Q: The target is a DUF429 domain-containing protein from Methanocella, with this sequence: MGVDLAALPKNQTGACTLSDGEYSCTTLRSDEEILQYIRDANPAVIAFDAPLTLPRGRCCFDDACCGTRKIRECDRMLISRGHRVFPPGFSFMKQLTLRGVALRKILEAEGYRLIEVHPRTSMRILGHADFGASPRTEHERDACAAALVAKLYDEGLAEELGDDEGVIVIPKAPMK

The starting design is a 65-residue minibinder: RPSFAEAEARQEALGLPPYVEFPYDGEDEDDEDEYRSEDEDGWVFILRWVLRNRRVRFEQRFERR

The predicted pose of the binder on its target:
Amino acid sequence: MGVDLAALPKNQTGACTLSDGEYSCTTLRSDEEILQYIRDANPAVIAFDAPLTLPRGRCCFDDACCGTRKIRECDRMLISRGHRVFPPGFSFMKQLTLRGVALRKILEAEGYRLIEVHPRTSMRILGHADFGASPRTEHERDACAAALVAKLYDEGLAEELGDDEGVIVIPKAPMK
Amino acid sequence: RPSFAEAEARQEALGLPPYVEFPYDGEDEDDEDEYRSEDEDGWVFILRWVLRNRRVRFEQRFERR
């Protein structure tokens, strides 16, 4: 399963179930809709296009509370490979990161396996994928890319970048 | 891990523009900031962003120093 999470519930979240090579997409908005979609599908692995962890030592983005770190080692590793990554602590990313962290806590407590993915990076590594006619929006298409990475991860064809602070999963390069 | 020289070459090969702009769908006020990091070979990557009028402009570039 892949989820292209929006920062706010009023905005479009793309979701995609990949089963037997078939992509099935929908658009969701509230956290309750996202959680219910996941519970109904009961996926083995859920790939989120959102930060699922805070920078080391942080519990929030109040700089008076727990430091001022904005970037994780997994973000830095992707940047070092030439990929464009939006650090979770940048002002425009904070709401998305906090939503992703909150959803991760709920879903892991229910026994789901979550991975963090970067669909744009993953598609640049893979080159091309055919999602069929199911995705109707850019959000649903990004959710298909996330679902494909979840499948590759489950098949042992993905690489984990990062440390105990956070991990981003990307496809393995085909020439290595 | 790859060097920033290799990262710069990869970014060029991918055809990534030096800037992207996109709509901001959150509730934060207008803001800007910059982040820099240096590798062992004297290369620096630079992240700069501006949030203004519900739009984000984001730059990721590499410089040799």

What site does it face?

A: A surface of helices and loops, where the target's nonpolar I79, F86, P87, F90 and F92 lie among its basic K70, R76 and R84. The binder meets it with four strands, a helix and several loops. Every structure and outcome here reflects a computed view of the interface rather than a laboratory measurement.

Q: What does F58D do in the binder's fourth strand?

A: It is predicted to be severely damaging. F58 rests against the target's R84, F86, P87, F90 and F92, and with aspartate the binder cannot be placed reliably. A small charged group probably suits this largely nonpolar patch poorly. The start remains the running best.

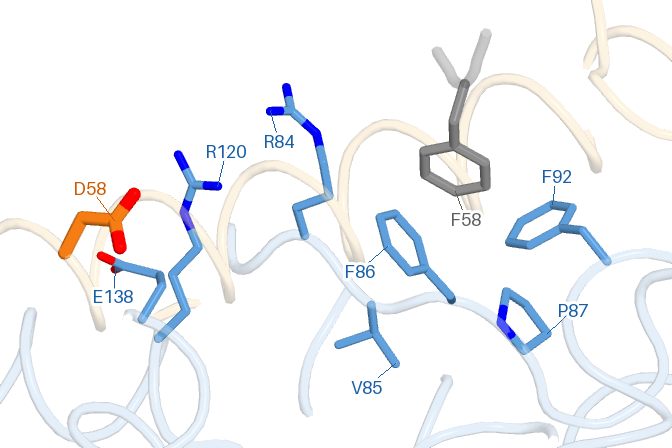
F58D laid onto the earlier pose, with the old side chain gray, the new one orange, and target residues including F86, P87 and F92 blue. Throughout, dashed lines are the polar contacts of just the one model drawn; the text follows the consensus of the predictions, so the two can differ.

Q: And D33F, in the second strand?

A: Predicted binding is reduced. D33 forms a salt bridge with the target's K70, which phenylalanine cannot do. That loss may explain why the variant has no dependable binding geometry.

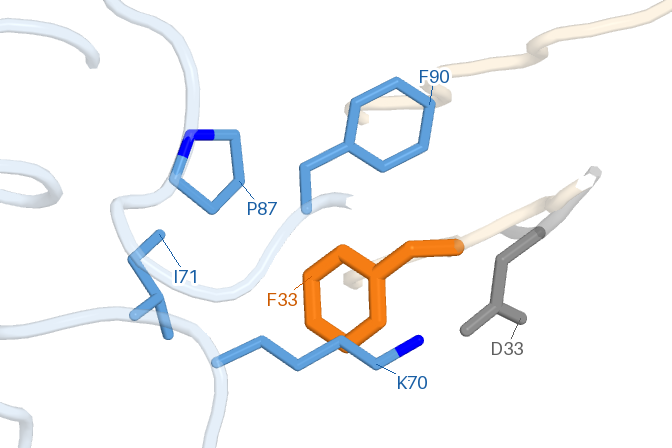
D33F beside target residues K70, I71, P87 and F90.

Q: How does W49A fare in the third strand?

A: Predicted affinity increases greatly, making this the running best. Tryptophan touches the target's F90, S91 and F92. Alanine still meets both rings, while the binder's D33 gains contact with target F90 and hydrogen bonds to target S91, including its backbone. The bulky indole seems to have kept the neighboring strand from settling against the target.

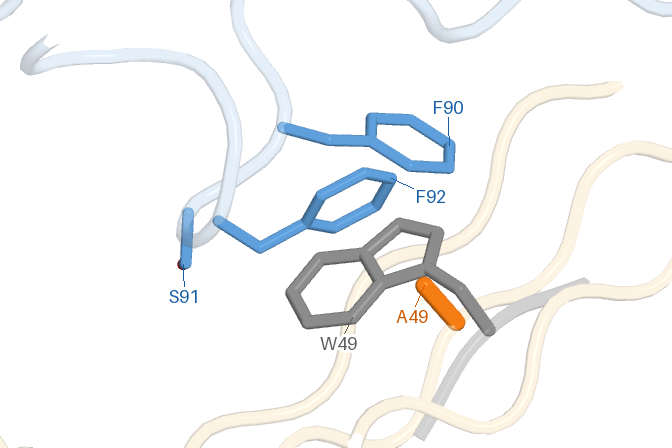
W49A beside target residues F90, S91 and F92.

Q: What about Y35S, in the second strand?

A: The calculation strongly disfavors it. Y35 lies against the target's I71 and F90 and hydrogen bonds to its R76. Serine keeps a hydroxyl but is presumably too short for either job, and no reliable complex emerges.

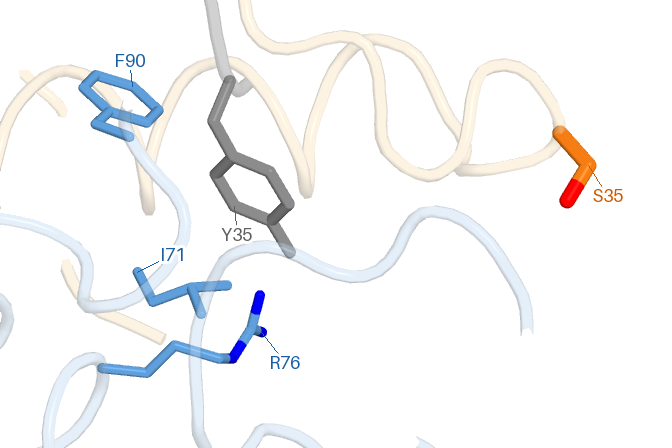
Y35S laid onto the earlier pose, with target residues I71, R76 and F90.

Q: And Y35P at the same position?

A: Predicted binding is again sharply reduced, and the binder's placement is uncertain. Proline can disrupt a strand, but since serine also fares badly, losing the tyrosine's contacts is the simpler explanation. Y35 stays.

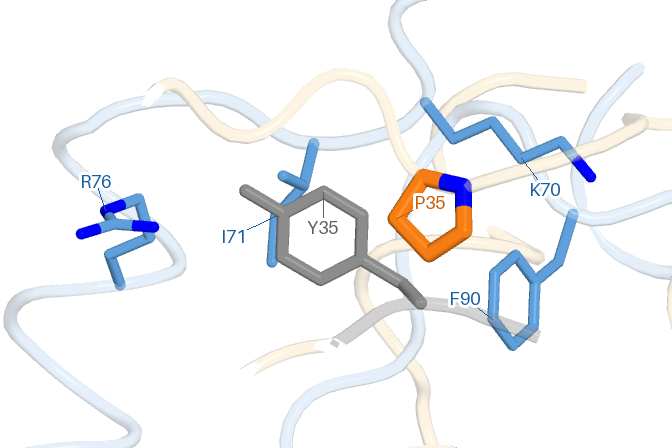
Y35P laid onto the earlier pose, with target residues K70, I71, R76 and F90.

Q: What happens with R48W, in the third strand?

A: It is predicted to be highly deleterious. R48 only grazes the target's F90, and the tryptophan variant gives no trustworthy arrangement to inspect. The contacts do not explain so large an effect.

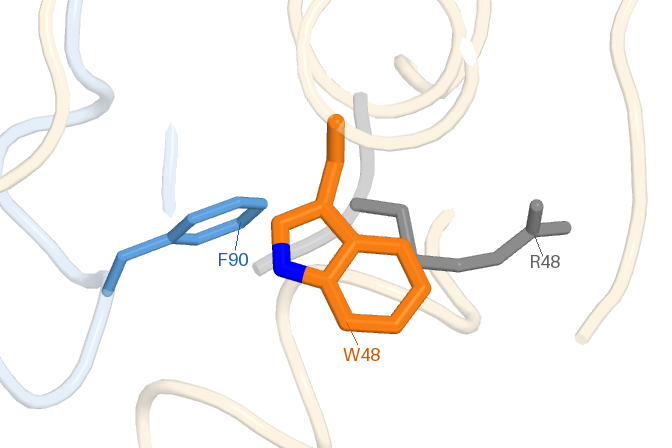
R48W laid onto the earlier pose, with target residue F90.

Q: What of two loop mutations together, L16Y and G26S?

A: Predicted affinity decreases steeply. L16 nestles against the target's H83, R84 and R124, while G26 scarcely reaches its L8 and Q95. The variant has no clear docking position. Tyrosine might crowd its neighbors or serine might restrict the loop, but their effects cannot be separated, and neither is kept.

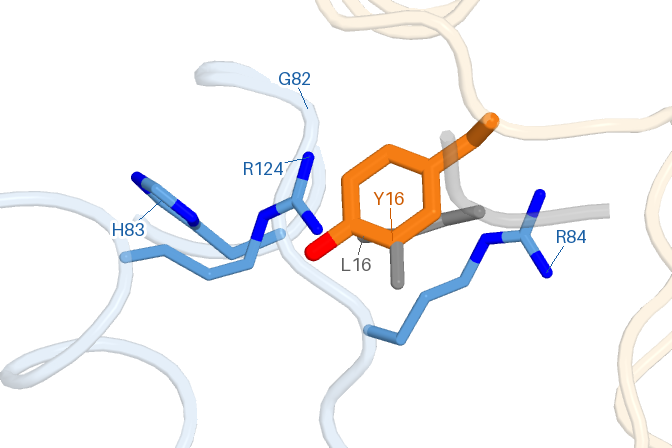
L16Y beside target residues G82, H83, R84 and R124.

Q: How about Q60F, in the fourth strand?

A: The calculation disfavors it. Q60 hydrogen bonds to the target backbone at H83 and V85 and touches target I79 and R84. Phenylalanine retains only the R84 contact. The binder's helix also changes partners, with R10 losing target S80 and R81 as Q11 gains a hydrogen bond to target R84. Glutamine's amide probably matters because it satisfies backbone groups that a phenyl ring cannot.

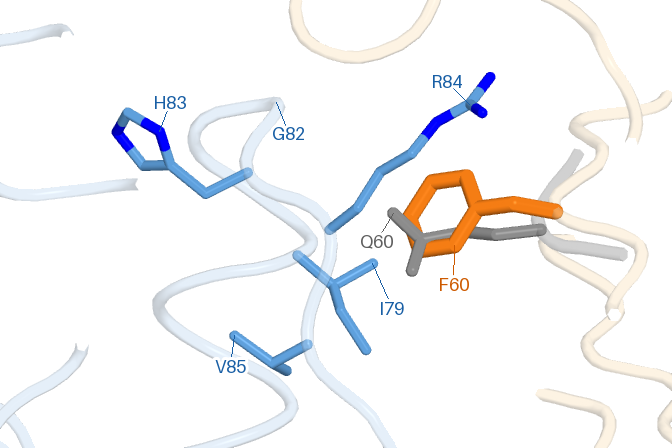
Q60F beside target residues I79, H83, R84 and V85.

Q: And F45Y, in the third strand?

A: Predicted binding is reduced. Tyrosine keeps the contact with target I79 and adds target S80, but the binder's A7, Q11 and L14 lose their respective contacts with target S80, G82 and H83. The added hydroxyl may nudge the binder's helix away.

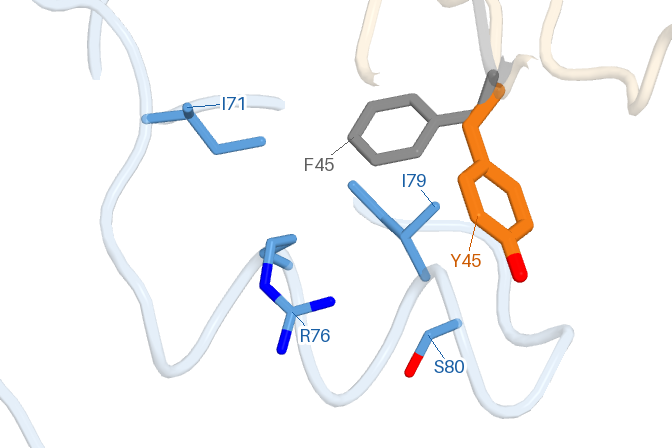
F45Y beside target residues I71, R76, I79 and S80.

Q: What does Y24D do, in the loop after the first strand?

A: It is predicted to be very damaging. Y24 leans on the target's F92 and hydrogen bonds to its Q95. Aspartate lacks both the ring and the reach, a likely reason that the modelled complex becomes uncertain. The running best still carries only W49A.

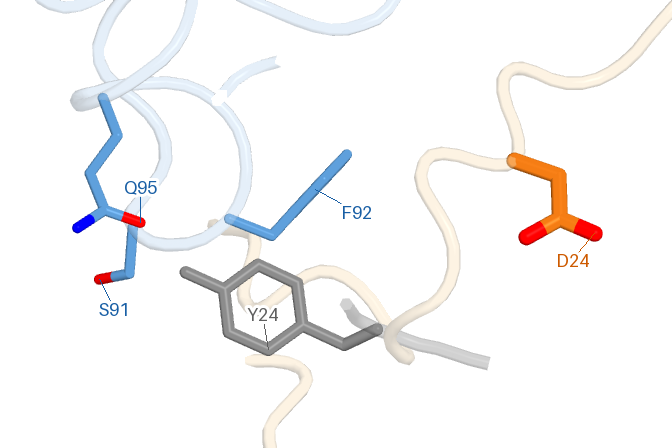
Y24D laid onto the earlier pose, with target residues S91, F92 and Q95.

Q: What about S37E, in the second strand?

A: This is predicted to be advantageous, and it joins W49A in the running best. Serine's hydrogen bond to the target's R76 becomes a salt bridge. Pairing the charges apparently outweighs losses elsewhere, including the contacts of binder L16 with target R84 and binder L47 with target I79.

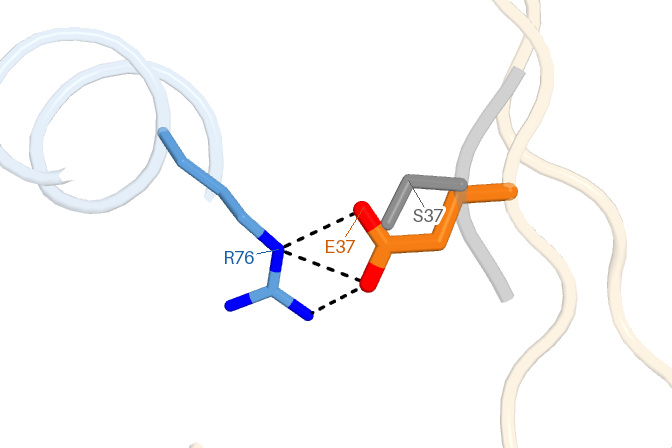
S37E beside target residue R76.

Q: How do F22V, in the first strand, and D28A, in the following loop, fare together?

A: Predicted binding is improved, and both are carried forward. F22 lies against the target's F86 and F92, whereas valine just brushes F86. D28 contacts the target's Q95, whereas alanine hardly reaches that residue or target S91. Elsewhere, binder L47 regains target I79, and binder R54 is no longer near the like-charged target K10. These indirect changes may account for the gain, though this variant alone cannot assign it to either mutation.

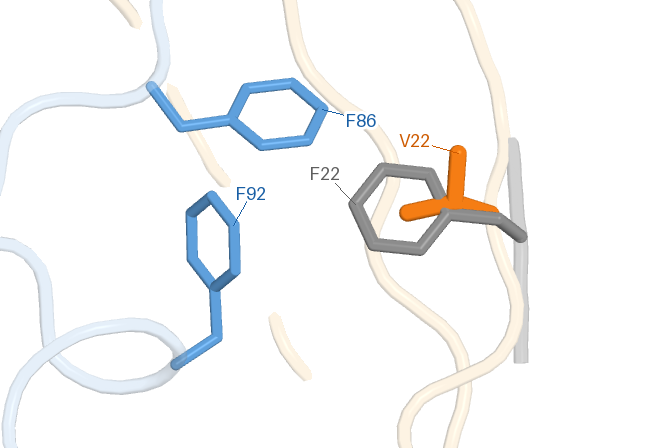
F22V beside target residues F86 and F92.

Q: What if V22F puts the ring back?

A: Predicted binding is essentially unchanged, so the running best keeps valine. Phenylalanine recovers its contacts with target F86 and F92 to no evident benefit. This suggests that D28A supplies the preceding gain, and that extra contact need not mean a better interface.

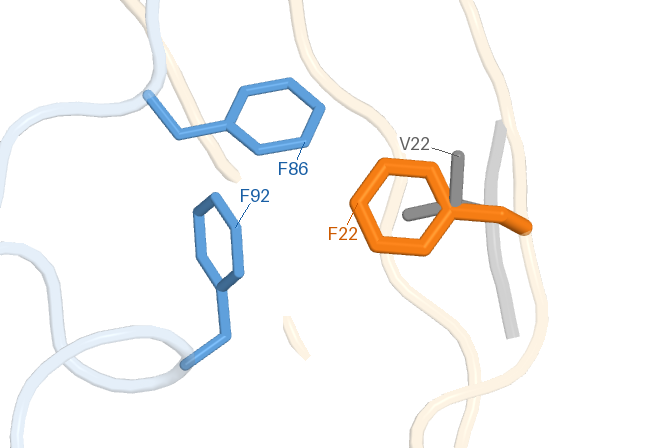
V22F beside target residues F86 and F92.

Q: And V20I in the first strand, combined with D33Y in the second?

A: The pair is strongly disfavored by the calculation. V20 touches the target's R84, while D33 pairs with its K70, meets its F90 and hydrogen bonds to its S91. The variant cannot be positioned with confidence. Losing that polar network is a plausible cause, but the larger isoleucine could contribute.

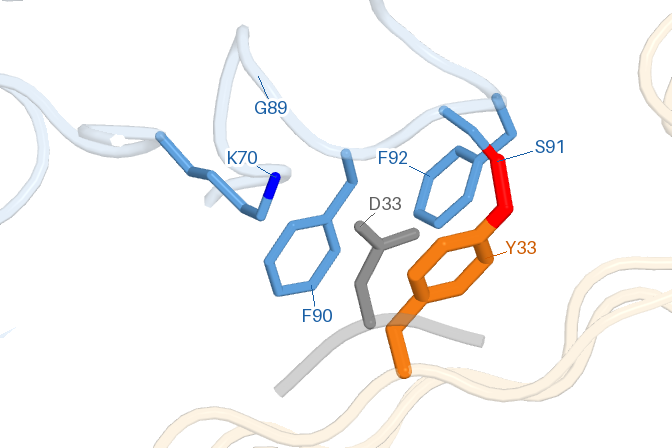
D33Y beside target residues K70, F90, S91 and F92.

Q: What does F45L do in the third strand?

A: It is predicted to be beneficial and enters the running best. Leucine preserves the contact with target I79, while binder F62 gains that same partner and binder F58 reaches target V85. Given the result with tyrosine, a smaller nonpolar side chain here seems to let the surrounding residues fit better.

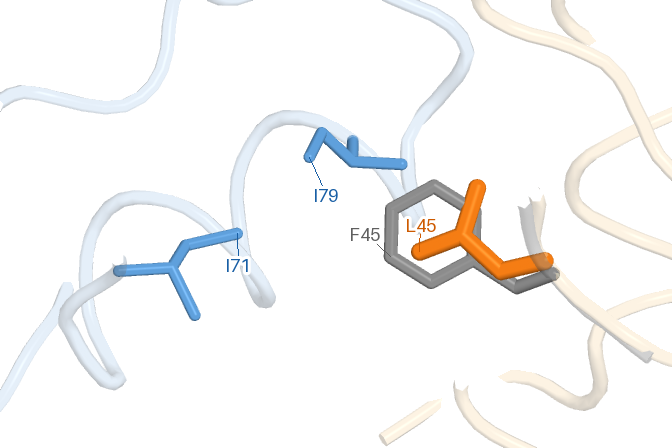
F45L beside target residues I71 and I79.

Q: How about L51K in the third strand with F62L in the fourth?

A: Predicted affinity decreases greatly. Lysine keeps L51's contact with target F92 and adds target S91, but binder D31 loses its hydrogen bond to that serine. At binder position 62, leucine gives up target I79 and finds no steady partner. Either a charge beside an aromatic patch or the lost packing could be responsible, and neither mutation is kept.

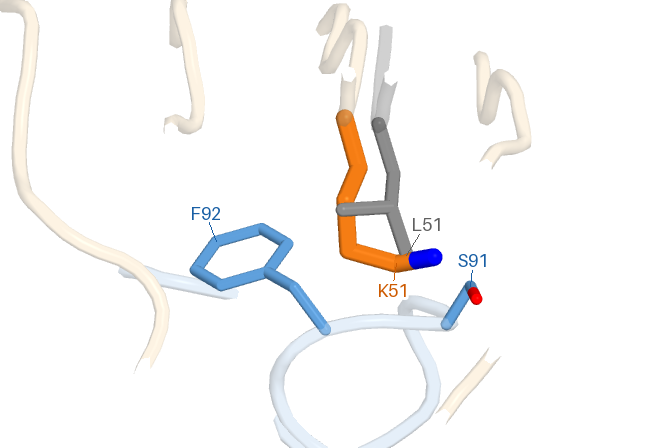
L51K beside target residues S91 and F92.

Q: And D33Y by itself?

A: It is predicted to be deleterious. Tyrosine lies against target K70 and F90, but the salt bridge and the hydrogen bonds to target S91 disappear. Binder D31 also loses its bond to that serine, and binder L51 loses target F92. Together with D33F, this suggests that aromatic packing cannot replace aspartate's polar interactions.

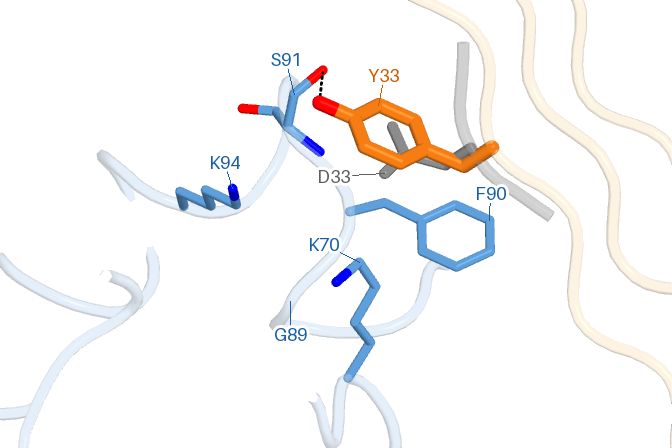
D33Y beside target residues K70, G89, F90 and S91.

Q: What happens with F58L, in the fourth strand?

A: Predicted binding is reduced, so F58 stays. Leucine holds on to the target's F86 and F90 but loses its R84, V85, P87 and F92. New hydrogen bonds from binder D25 and E27 to target N11 and Q95 apparently do not compensate. The penalty is milder than for aspartate in the starting design, suggesting that nonpolar character helps but the full ring fits best.

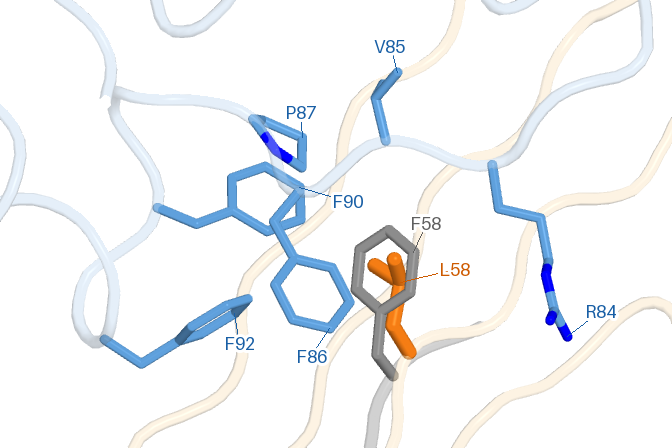
F58L beside target residues R84, V85, F86, P87, F90 and F92.

Q: Which design comes out best overall?

A: The one carrying F22V, D28A, S37E, F45L and W49A. Its predicted binding is greatly improved over the start, and its interface is modelled with confidence. Its sequence is: RPSFAEAEARQEALGLPPYVEVPYDGEAEDDEDEYREEDEDGWVLILRAVLRNRRVRFEQRFERR

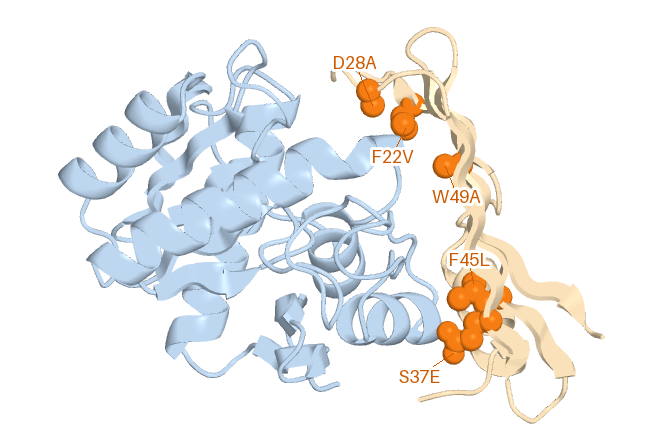
The whole final complex, with the target pale blue, the binder pale orange, and side chains that differ from the start as orange spheres.

Q: So what does this target want from a binder?

A: The predictions favor a sheet that covers the target's nonpolar patch with side chains of suitable size. On the binder, that means phenylalanine at 58 and tyrosines at 24 and 35, which combine packing with hydrogen bonds. Smaller residues are preferred nearby: alanine over tryptophan at 49, and leucine over either aromatic at 45. Position 22 accepts valine or phenylalanine, and alanine appears preferable to aspartate at 28.

Around that patch, they favor matched polar groups: binder D33 for target K70 and S91, binder E37 for target R76, and binder Q60 for the target backbone at H83 and V85. They disfavor aromatics at binder positions 33 and 60, tryptophan at 48, and removing the rings at 24, 35 or 58. The pairs L16Y with G26S and L51K with F62L are also predicted to be very damaging, though which member of each to avoid remains unresolved.